Mutating an antibody Fv against a glutamine amidotransferase domain

The target is a CobB/CobQ-like glutamine amidotransferase domain-containing protein from Actinomycetes bacterium.

Target sequence: MIKLFSFEPYYFNNNGDQGNLEVVEFLLTEQGIRFKESVTIEDADFVLIGDASKAVMEEYSKQLGKLHKPIAARYKQGLPTLLVGSAYEFFAETLGLQYRQQTRESKFVTTQDGYFGYRNSDKTLPACFVKDAFVATSLFGPVLIKNPELLERIITGLSGKLNLPKTVIELIETIRSQNG

Starting Fv, with heavy chain (HC) and light chain (LC) each numbered sequentially: VH: DVQLQESGPSLVKPSQTLSLTCSVTGDSITNDFWSWIRKFPGNRLEYMGYVLSNGGAIYNPSLKSRISITRDTSKNQYYLDLNSVTTEDTATYYCANHNGSYWGQGTLVTVSA VL: DIVLTQSPATLSVTPGNSVSLSCRASQSVGLGVHWYQQKSHESPRLLIKAASILNSGIPSRFSGSGSGTDFTLSINSVETEDFGMYFCQQPFILPRTFGGGTKLEIK

The predicted pose of the binder on its target:
Amino acid sequence: MIKLFSFEPYYFNNNGDQGNLEVVEFLLTEQGIRFKESVTIEDADFVLIGDASKAVMEEYSKQLGKLHKPIAARYKQGLPTLLVGSAYEFFAETLGLQYRQQTRESKFVTTQDGYFGYRNSDKTLPACFVKDAFVATSLFGPVLIKNPELLERIITGLSGKLNLPKTVIELIETIRSQNG
Amino acid sequence: DVQLQESGPSLVKPSQTLSLTCSVTGDSITNDFWSWIRKFPGNRLEYMGYVLSNGGAIYNPSLKSRISITRDTSKNQYYLDLNSVTTEDTATYYCANHNGSYWGQGTLVTVSA
Amino acid sequence: DIVLTQSPATLSVTPGNSVSLSCRASQSVGLGVHWYQQKSHESPRLLIKAASILNSGIPSRFSGSGSGTDFTLSINSVETEDFGMYFCQQPFILPRTFGGGTKLEIK
């Protein structure tokens, strides 16, 4: 049984980031793999921390601070993880990244590595930072349905075997062509 | 083999809290996520929200200030509470599992003075 | 919120004929829509998942197609048990939303 962790999913969903979890859950179900929500990050197979407002980030800063060590461990091992927007920024130093403020970029982009999505960020961080199944991104709404390679990394990291239906792959490629 | 059944009042007065129970048999509610959906007169469906296996919930933003979805794992039940109802909340209420494979039979709740 | 527009609102058909029901989304809906059937006084029944995946136990006369924003449910050789309401639902971009439905009725 796969264990899924989402940090405060009511609040860390500013750009519909919990939709990434909906996609993962659907694909696990189609593979016949049962899943359960994890209460703790340490027990989780998949970790999602979505985007939140500045006020929410300040309110939850102590709880988020307790996650630096487990996030660092997950990054080191490339374990299935998705950090979006403000969560990415919060953990950036833990991932070995430094950044500065910049003029806000709010548009569809394709990264040098070919990752596609709507970037909404006023930081100099890479739009997408990837190590195996560990993904941190400023692309939102939801990024996994726009990027079959990222989805493949996460699902393979969870199940040990990729088994995406061909129709799913074709739908993702159609989404990329219509938004690009 | 999974079965869901809604229970609760069929009539609620305006400004009161609408409270419904979904009883689940054939699986533990800790093994899935569980939804509430309602159907208004005129056949319009609204997805109200769902409860996660850890007891957290995700709500439709249109209901965010009024809705609570909770569970009791010892009774294998989950619940809907909708505060401050009006006649516009008159609907048939359904419980369902997250992927939509199993639904309760639905219960009509009328909000009337 | 993503708006799903179903057309036609009502479709009259003689049993044995084939029909197609349309669902159009206001923007891209991830892996595609689910399709539900709801007969009078019954709960919804999941027919099609993610645009085109036939749910277990659903007759093969039902099929789904489409991508992006434009989705179709097809019923080949409609049977008398098929009359009722049909709803599309997008489950991948929160909040989940439903279309307004198409009533399939006997001609």
């Amino acid at each position: 049984m796969i264990k899924l962790f989402s940090f405060e999913p009511y609040y860390f969903n500013n750009n519909g980031d919990q939709g990434n979890l909906e996609v993962v859950e659907f694909l696990l179900t189609e593979q016949g793999i049962r899943f359960k929500e994890s209460v703790t990050i340490e027990d989780a197979d998949f970790v999602l921390i979505g985007d939140a407002s500045k006020a929410v980030m300040e309110e939850y800063s102590k709880q988020l601070g307790k996650l630096h060590k487990p996030i660092a461990a997950r990054y080191k091992q490339g374990l299935p993880t998705l950090l979006v927007g403000s969560a990415y920024e919060f953990f950036a130093e833990t991932l070995g990244l430094q950044y500065r403020q910049q003029t806000r970029e709010s548009k569809f982009v394709t990264t040098q590595d070919g990752y596609f999505g709507y970037r909404n960020s006023d930081k100099t961080l890479p739009a997408c930072f990837v190590k195996d199944a560990f993904v941190a991104t400023s692309l939102f709404g939801p990024v996994l349905i726009k990027n079959p390679e990222l989805l493949e990394r996460i699902i393979t990291g969870l199940s040990g075997k990729l088994n995406l239906p061909k129709t799913v792959i074709e739908l993702i490629e159609t989404i990329r062509s219509q938004n690009g | 083999d999974v079965q869901l059944q809604e229970s609760g009042p069929s009539l609620v007065k305006p400004s009161q809290t609408l409270s419904l129970t979904c009883s689940v048999t054939g699986d533990s509610i800790t093994n899935d996520f569980w939804s509430w959906i309602r159907k208004f007169p005129g056949n319009r469906l609204e997805y109200m929200g769902y409860v996660l296996s850890n007891g957290g919930a995700i709500y439709n933003p249109s209901l965010k200030s009024r809705i609570s979805i909770t569970r009791d794992t010892s009774k294998n039940q989950y619940y809907l509470d909708l505060n401050s109802v009006t006649t516009e909340d008159t609907a048939t209420y359904y419980c369902a599992n997250h992927n939509g494979s199993y639904w309760g039979q639905g219960t009509l709740v009328t909000v009337s003075a | 919120d993503i708006v799903l527009t179903q057309s036609p609102a009502t479709l009259s058909v003689t049993p044995g004929n084939s029909v197609s029901l349309s669902c159009r989304a206001s923007q891209s809906v991830g892996l595609g829509v689910h399709w539900y059937q709801q007969k009078s006084h019954e709960s919804p029944r999941l027919l099609i998942k993610a645009a085109s995946i036939l749910n277990s136990g659903i007759p093969s006369r039902f099929s789904g197609s489409g991508s992006g924003t434009d989705f179709t449910l097809s019923i080949n050789s409609v049977e008398t048990e098929d009359f009722g309401m049909y709803f599309c639902q997008q489950p991948f971009i929160l909040p989940r939303t439903f279309g307004g439905g198409t009533k399939l009725e006997i001609k």

All structures and outcomes here are predicted by computer, and none has been checked by experiment.

1. The first mutant combines HC Asn54Thr and HC Ile58Arg in CDR-H2. Asn54 rests against target Glu37, and Ile58 against target Pro9 and Gln18. Computed binding goes down, so the starting design remains the incumbent. Thr54 hydrogen-bonds to Glu37, but Arg58 keeps only Pro9, and HC Tyr59 leaves target Tyr10. Lost packing may outweigh the new bond, though neither mutation can be blamed individually.

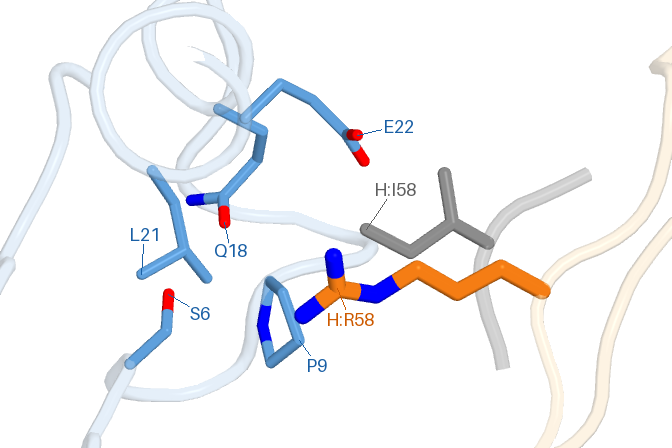
HC Ile58Arg near target Pro9 and Gln18, with the old side chain gray, the new one orange and target residues blue. Throughout, dashed lines are the polar contacts of just the one model drawn; only those that persist from model to model count as bonds in the text.

2. LC Ile53Glu changes a CDR-L2 residue that grazes target Phe26, Glu30, Pro165 and Thr167. The result is a large predicted loss. The mutant cannot be placed reliably on the target, so its contacts are unknown. A carboxylate plausibly suffers here, beside both nonpolar side chains and the like-charged Glu30.

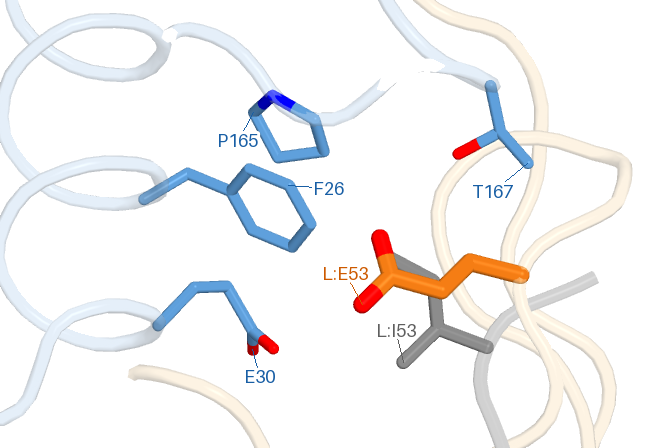
LC Ile53Glu with target Phe26, Glu30, Pro165 and Thr167.

3. In CDR-L1, LC Ser28Arg replaces a serine in light contact with target Ile175 and Gln178. This is a much poorer predicted binder, with no dependable binding geometry. Arginine may be too bulky for the spot, but the serine's faint contacts do not explain so large an effect.

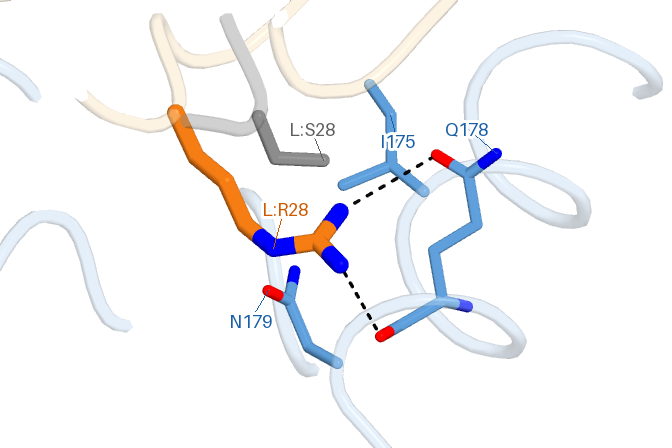
LC Ser28Arg beside target Ile175, Gln178 and Asn179.

4. LC Leu31Asn alters a CDR-L1 leucine that sits against target Phe26, Ile145, Val168 and Ile172. The modelled interaction gets far weaker, and the Fv's placement becomes uncertain. Asparagine is close to leucine in size, so polarity is the likely problem: burying an amide among hydrocarbon side chains strips away water without replacing its hydrogen bonds.

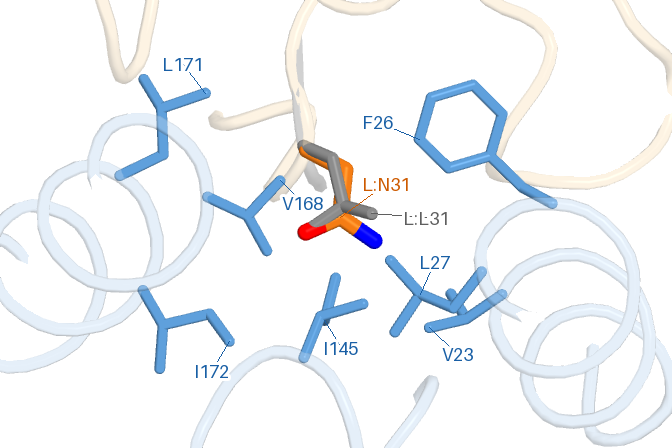
LC Leu31Asn, overlaid on the incumbent's pose, with target Phe26, Ile145, Val168 and Ile172.

5. HC Asn99Pro in CDR-H3 comes together with LC Phe92Met in CDR-L3. Asn99 only brushes target Thr29, while Phe92 lies against target Glu22, Val23 and Phe26. Computed binding falls sharply, and no trustworthy complex emerges. Proline could distort its loop, or methionine could be a poor substitute for a flat ring; the pair cannot distinguish these explanations.

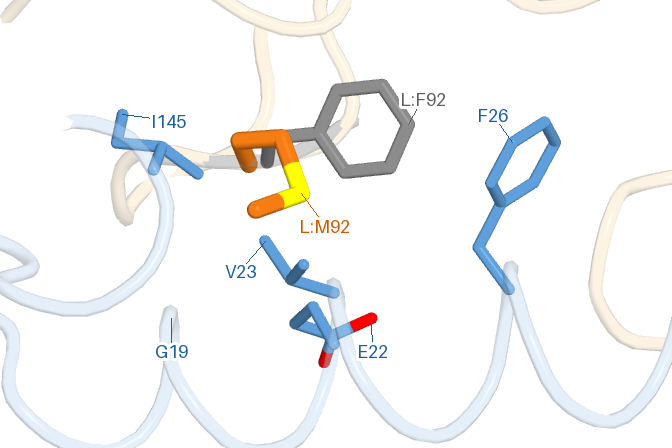
LC Phe92Met, overlaid on the incumbent's pose, near target Glu22, Val23 and Phe26.

6. HC Phe33Arg exchanges a CDR-H1 ring that contacts target Glu25 and Phe35. The mutant is a better predicted binder and becomes the incumbent. Arg33 forms salt bridges with target Glu22 and Glu25 and reaches Glu37. HC Ser53 gains hydrogen bonds to Glu37, although HC Asp27 loses its salt bridge to target Arg34. This acidic patch appears to suit a long cation better than an uncharged ring.

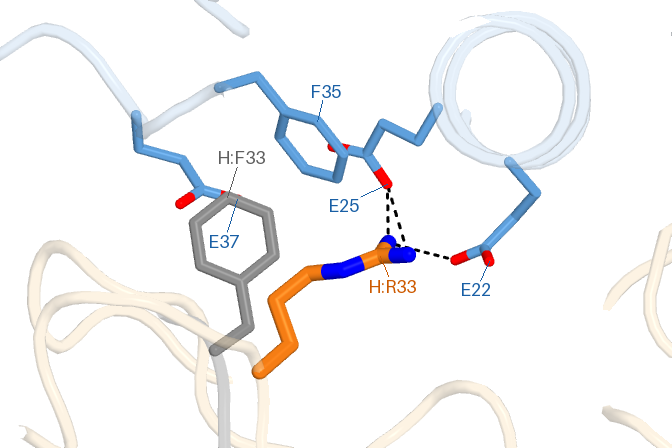
HC Phe33Arg among target Glu22, Glu25, Phe35 and Glu37.

7. HC Gly100Leu adds a side chain at a CDR-H3 position with no lasting target contact. Computed binding is essentially unchanged, and the incumbent keeps its glycine. Leucine finds no steady partner either, and some contacts elsewhere lapse. Hydrophobic bulk presumably offers little when it does not reach the target.

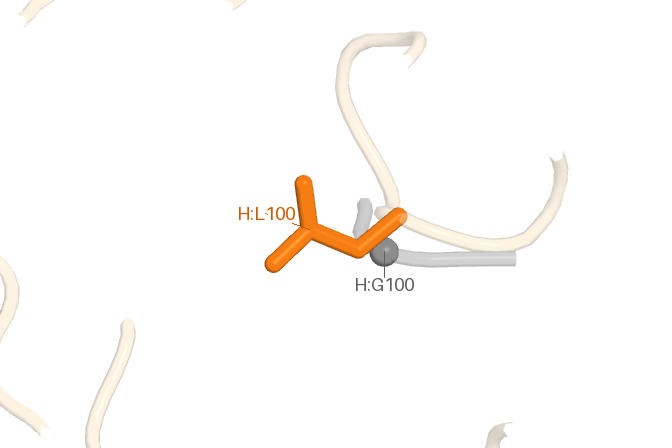
HC Gly100Leu, with no target residue near enough to draw.

8. LC Phe92Val, made alone, changes the ring that meets target Glu22, Val23 and Phe26. A large predicted loss follows, leaving the binding mode unresolved. Short, branched valine probably cannot cover the same helical surface. With mutant 5, this suggests that hydrophobicity alone is insufficient here and that the ring's size or shape matters.

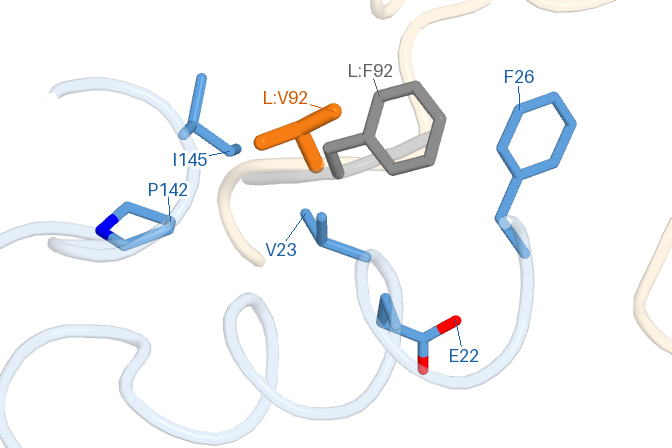
LC Phe92Val, overlaid on the incumbent's pose, with target Glu22, Val23 and Phe26.

9. HC Ser53Phe replaces a CDR-H2 serine that hydrogen-bonds to target Glu37, including its backbone. The modelled interaction gets weaker. Phe53 lies along target Phe35, Lys36 and Glu37 and keeps a bond through its own backbone, but it has no hydroxyl, and HC Arg33 and Leu52 both lose touch with Glu37. The added packing seems not to repay the disturbed polar contacts.

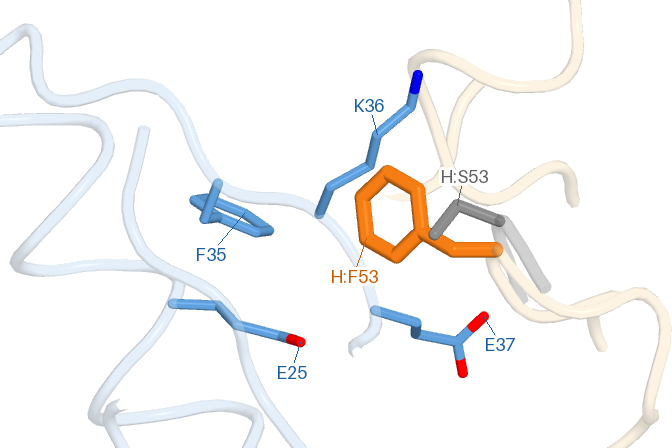
HC Ser53Phe beside target Phe35, Lys36 and Glu37.

10. LC Leu31Phe changes a leucine that now contacts target Phe26 and Ile175. Computed binding goes up, and this mutant takes over as incumbent, carrying HC Arg33 with it. Phe31 nestles among target Val23, Phe26, Leu27, Ile145, Leu151, Leu171 and Ile175, while the backbone of LC Gly30 hydrogen-bonds to target Gln178. The series Asn, Leu, Phe points to a hydrophobic pocket that leucine only partly fills.

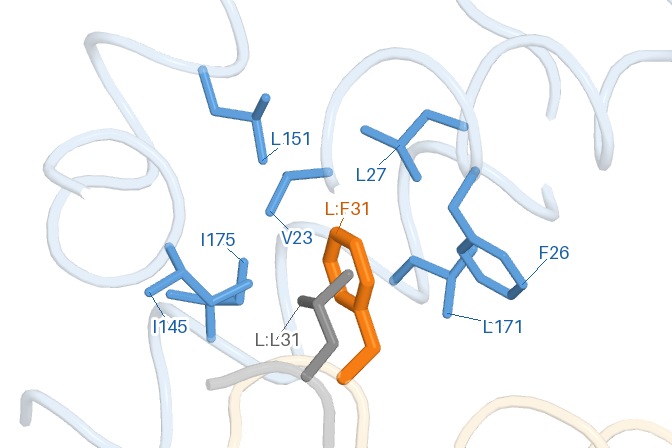
LC Leu31Phe surrounded by target Val23, Phe26, Leu27, Ile145, Leu151, Leu171 and Ile175.

11. In CDR-L3, LC Leu94Ser shortens a side chain resting on target Gln18, Gly19 and Glu22. The mutant is a poorer predicted binder. Ser94 merely skims target Asn13 and Gly16. A glycine leaves the target's backbone exposed, and a small polar residue probably covers that surface less well than a nonpolar one.

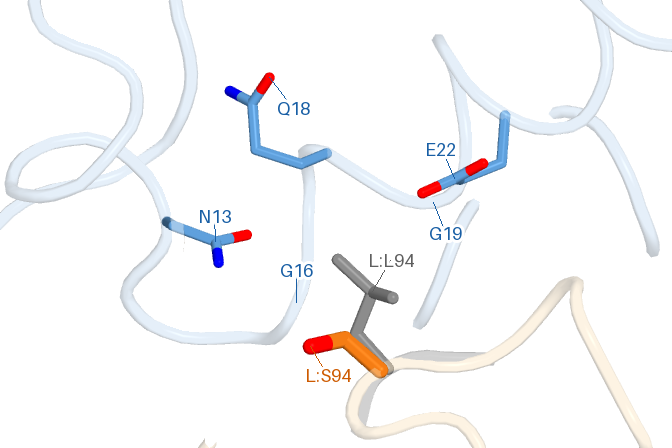
LC Leu94Ser near target Asn13, Gly16, Gln18, Gly19 and Glu22.

12. HC Ser53Glu is paired with the framework mutation LC Lys49Asn. Ser53 hydrogen-bonds to target Glu37; Lys49 leans on target Phe26 and forms a salt bridge with Glu30. The modelled interaction weakens greatly. Glu53 still touches Glu37 but without the hydrogen bonds, and Asn49 keeps Phe26 but loses the salt bridge. Each change makes the binder more negative opposite an acidic surface, so either or both could be responsible.

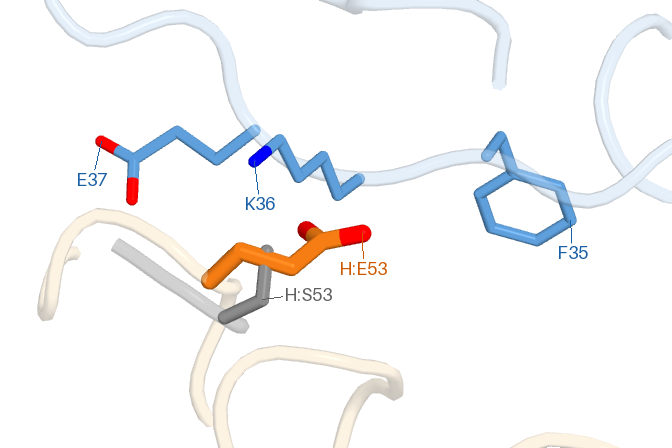
HC Ser53Glu with target Phe35, Lys36 and Glu37.

13. HC Leu52Arg accompanies LC Leu94Pro. Leu52, in CDR-H2, contacts target Pro9 and Glu37, and Leu94 covers target Gln18, Gly19 and Glu22. Together they give a predicted gain, and both enter the incumbent. Arg52 lies against target Leu21 and forms salt bridges with Glu25 and Glu37, while Pro94 fits against target Gly16, Gly19 and Pro142. HC Arg33 gives up its bridge to Glu22, and HC Ser53 loses hydrogen bonds to Glu37. Charge pairing and proline's compact nonpolar ring could each help, but their shares are unknown.

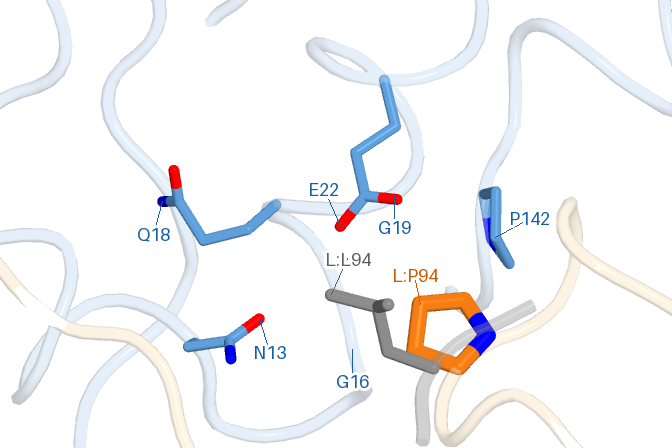
LC Leu94Pro near target Gly16, Gln18, Gly19, Glu22 and Pro142.

14. HC Ser53Gly is combined with LC His34Lys. Ser53 now only grazes target Glu37, while His34, in CDR-L1, sits against target Phe26. Computed binding drops steeply. Gly53 stays marginal, Lys34 finds no steady partner, HC Tyr50 loses its hold on target Glu22, and HC Arg52 leaves target Leu21. Removing the histidine ring or loosening CDR-H2 with glycine might each account for this.

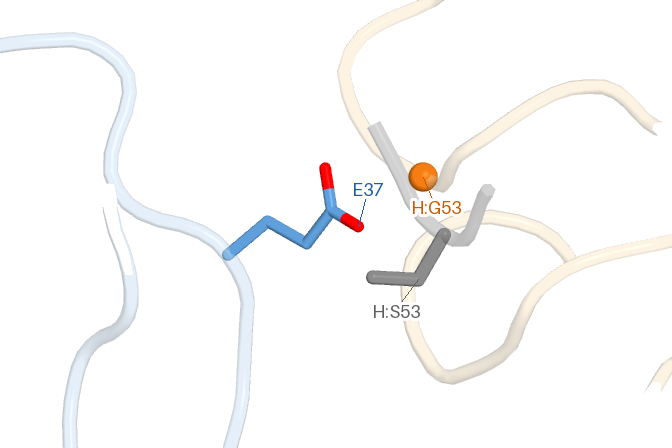
HC Ser53Gly beside target Glu37.

The best design overall is mutant 13, which carries HC Phe33Arg, HC Leu52Arg, LC Leu31Phe and LC Leu94Pro. It is a far better predicted binder than the starting Fv, and its interface is modelled with confidence.

Final sequence: VH: DVQLQESGPSLVKPSQTLSLTCSVTGDSITNDRWSWIRKFPGNRLEYMGYVRSNGGAIYNPSLKSRISITRDTSKNQYYLDLNSVTTEDTATYYCANHNGSYWGQGTLVTVSA VL: DIVLTQSPATLSVTPGNSVSLSCRASQSVGFGVHWYQQKSHESPRLLIKAASILNSGIPSRFSGSGSGTDFTLSINSVETEDFGMYFCQQPFIPPRTFGGGTKLEIK

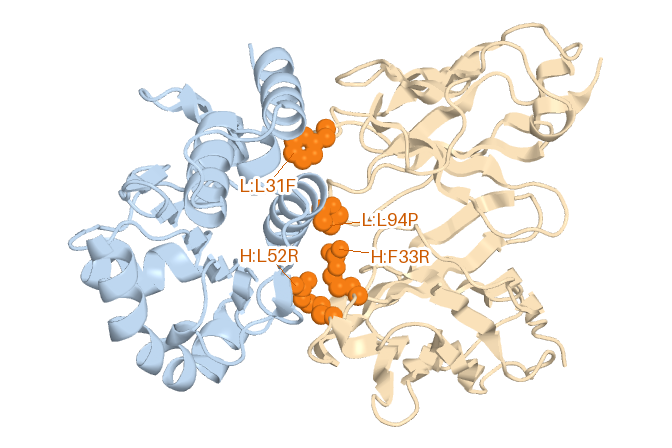
The final complex, with the target pale blue, the binder pale orange and side chains that differ from the start as orange spheres.

Against this target, the predictions favor positive charge facing the acidic patch of Glu22, Glu25 and Glu37. Arginine at HC 33 has the clearest support, and arginine at HC 52 is supported as part of a pair. HC Tyr50, HC His98 and LC Arg96 also engage target Glu22, while LC Lys49 pairs with target Glu30.

Around target Phe26 and Ile145, the predictions favor aromatic rings: phenylalanine at LC 31 to fill the pocket, and phenylalanine at LC 92 beside it. LC 94 appears to need a nonpolar residue, proline or leucine, over target Gly19. HC Ser53, HC Ile58 and LC His34 are best retained, although the evidence for the last two comes only from paired mutations.

The predictions argue against small polar residues at LC 31 or 94, acidic residues near the target's glutamates, and a bulky ring at HC 53. Nor is arginine welcome everywhere: it is disfavored at LC 28, and its predicted gains come where it meets a target carboxylate.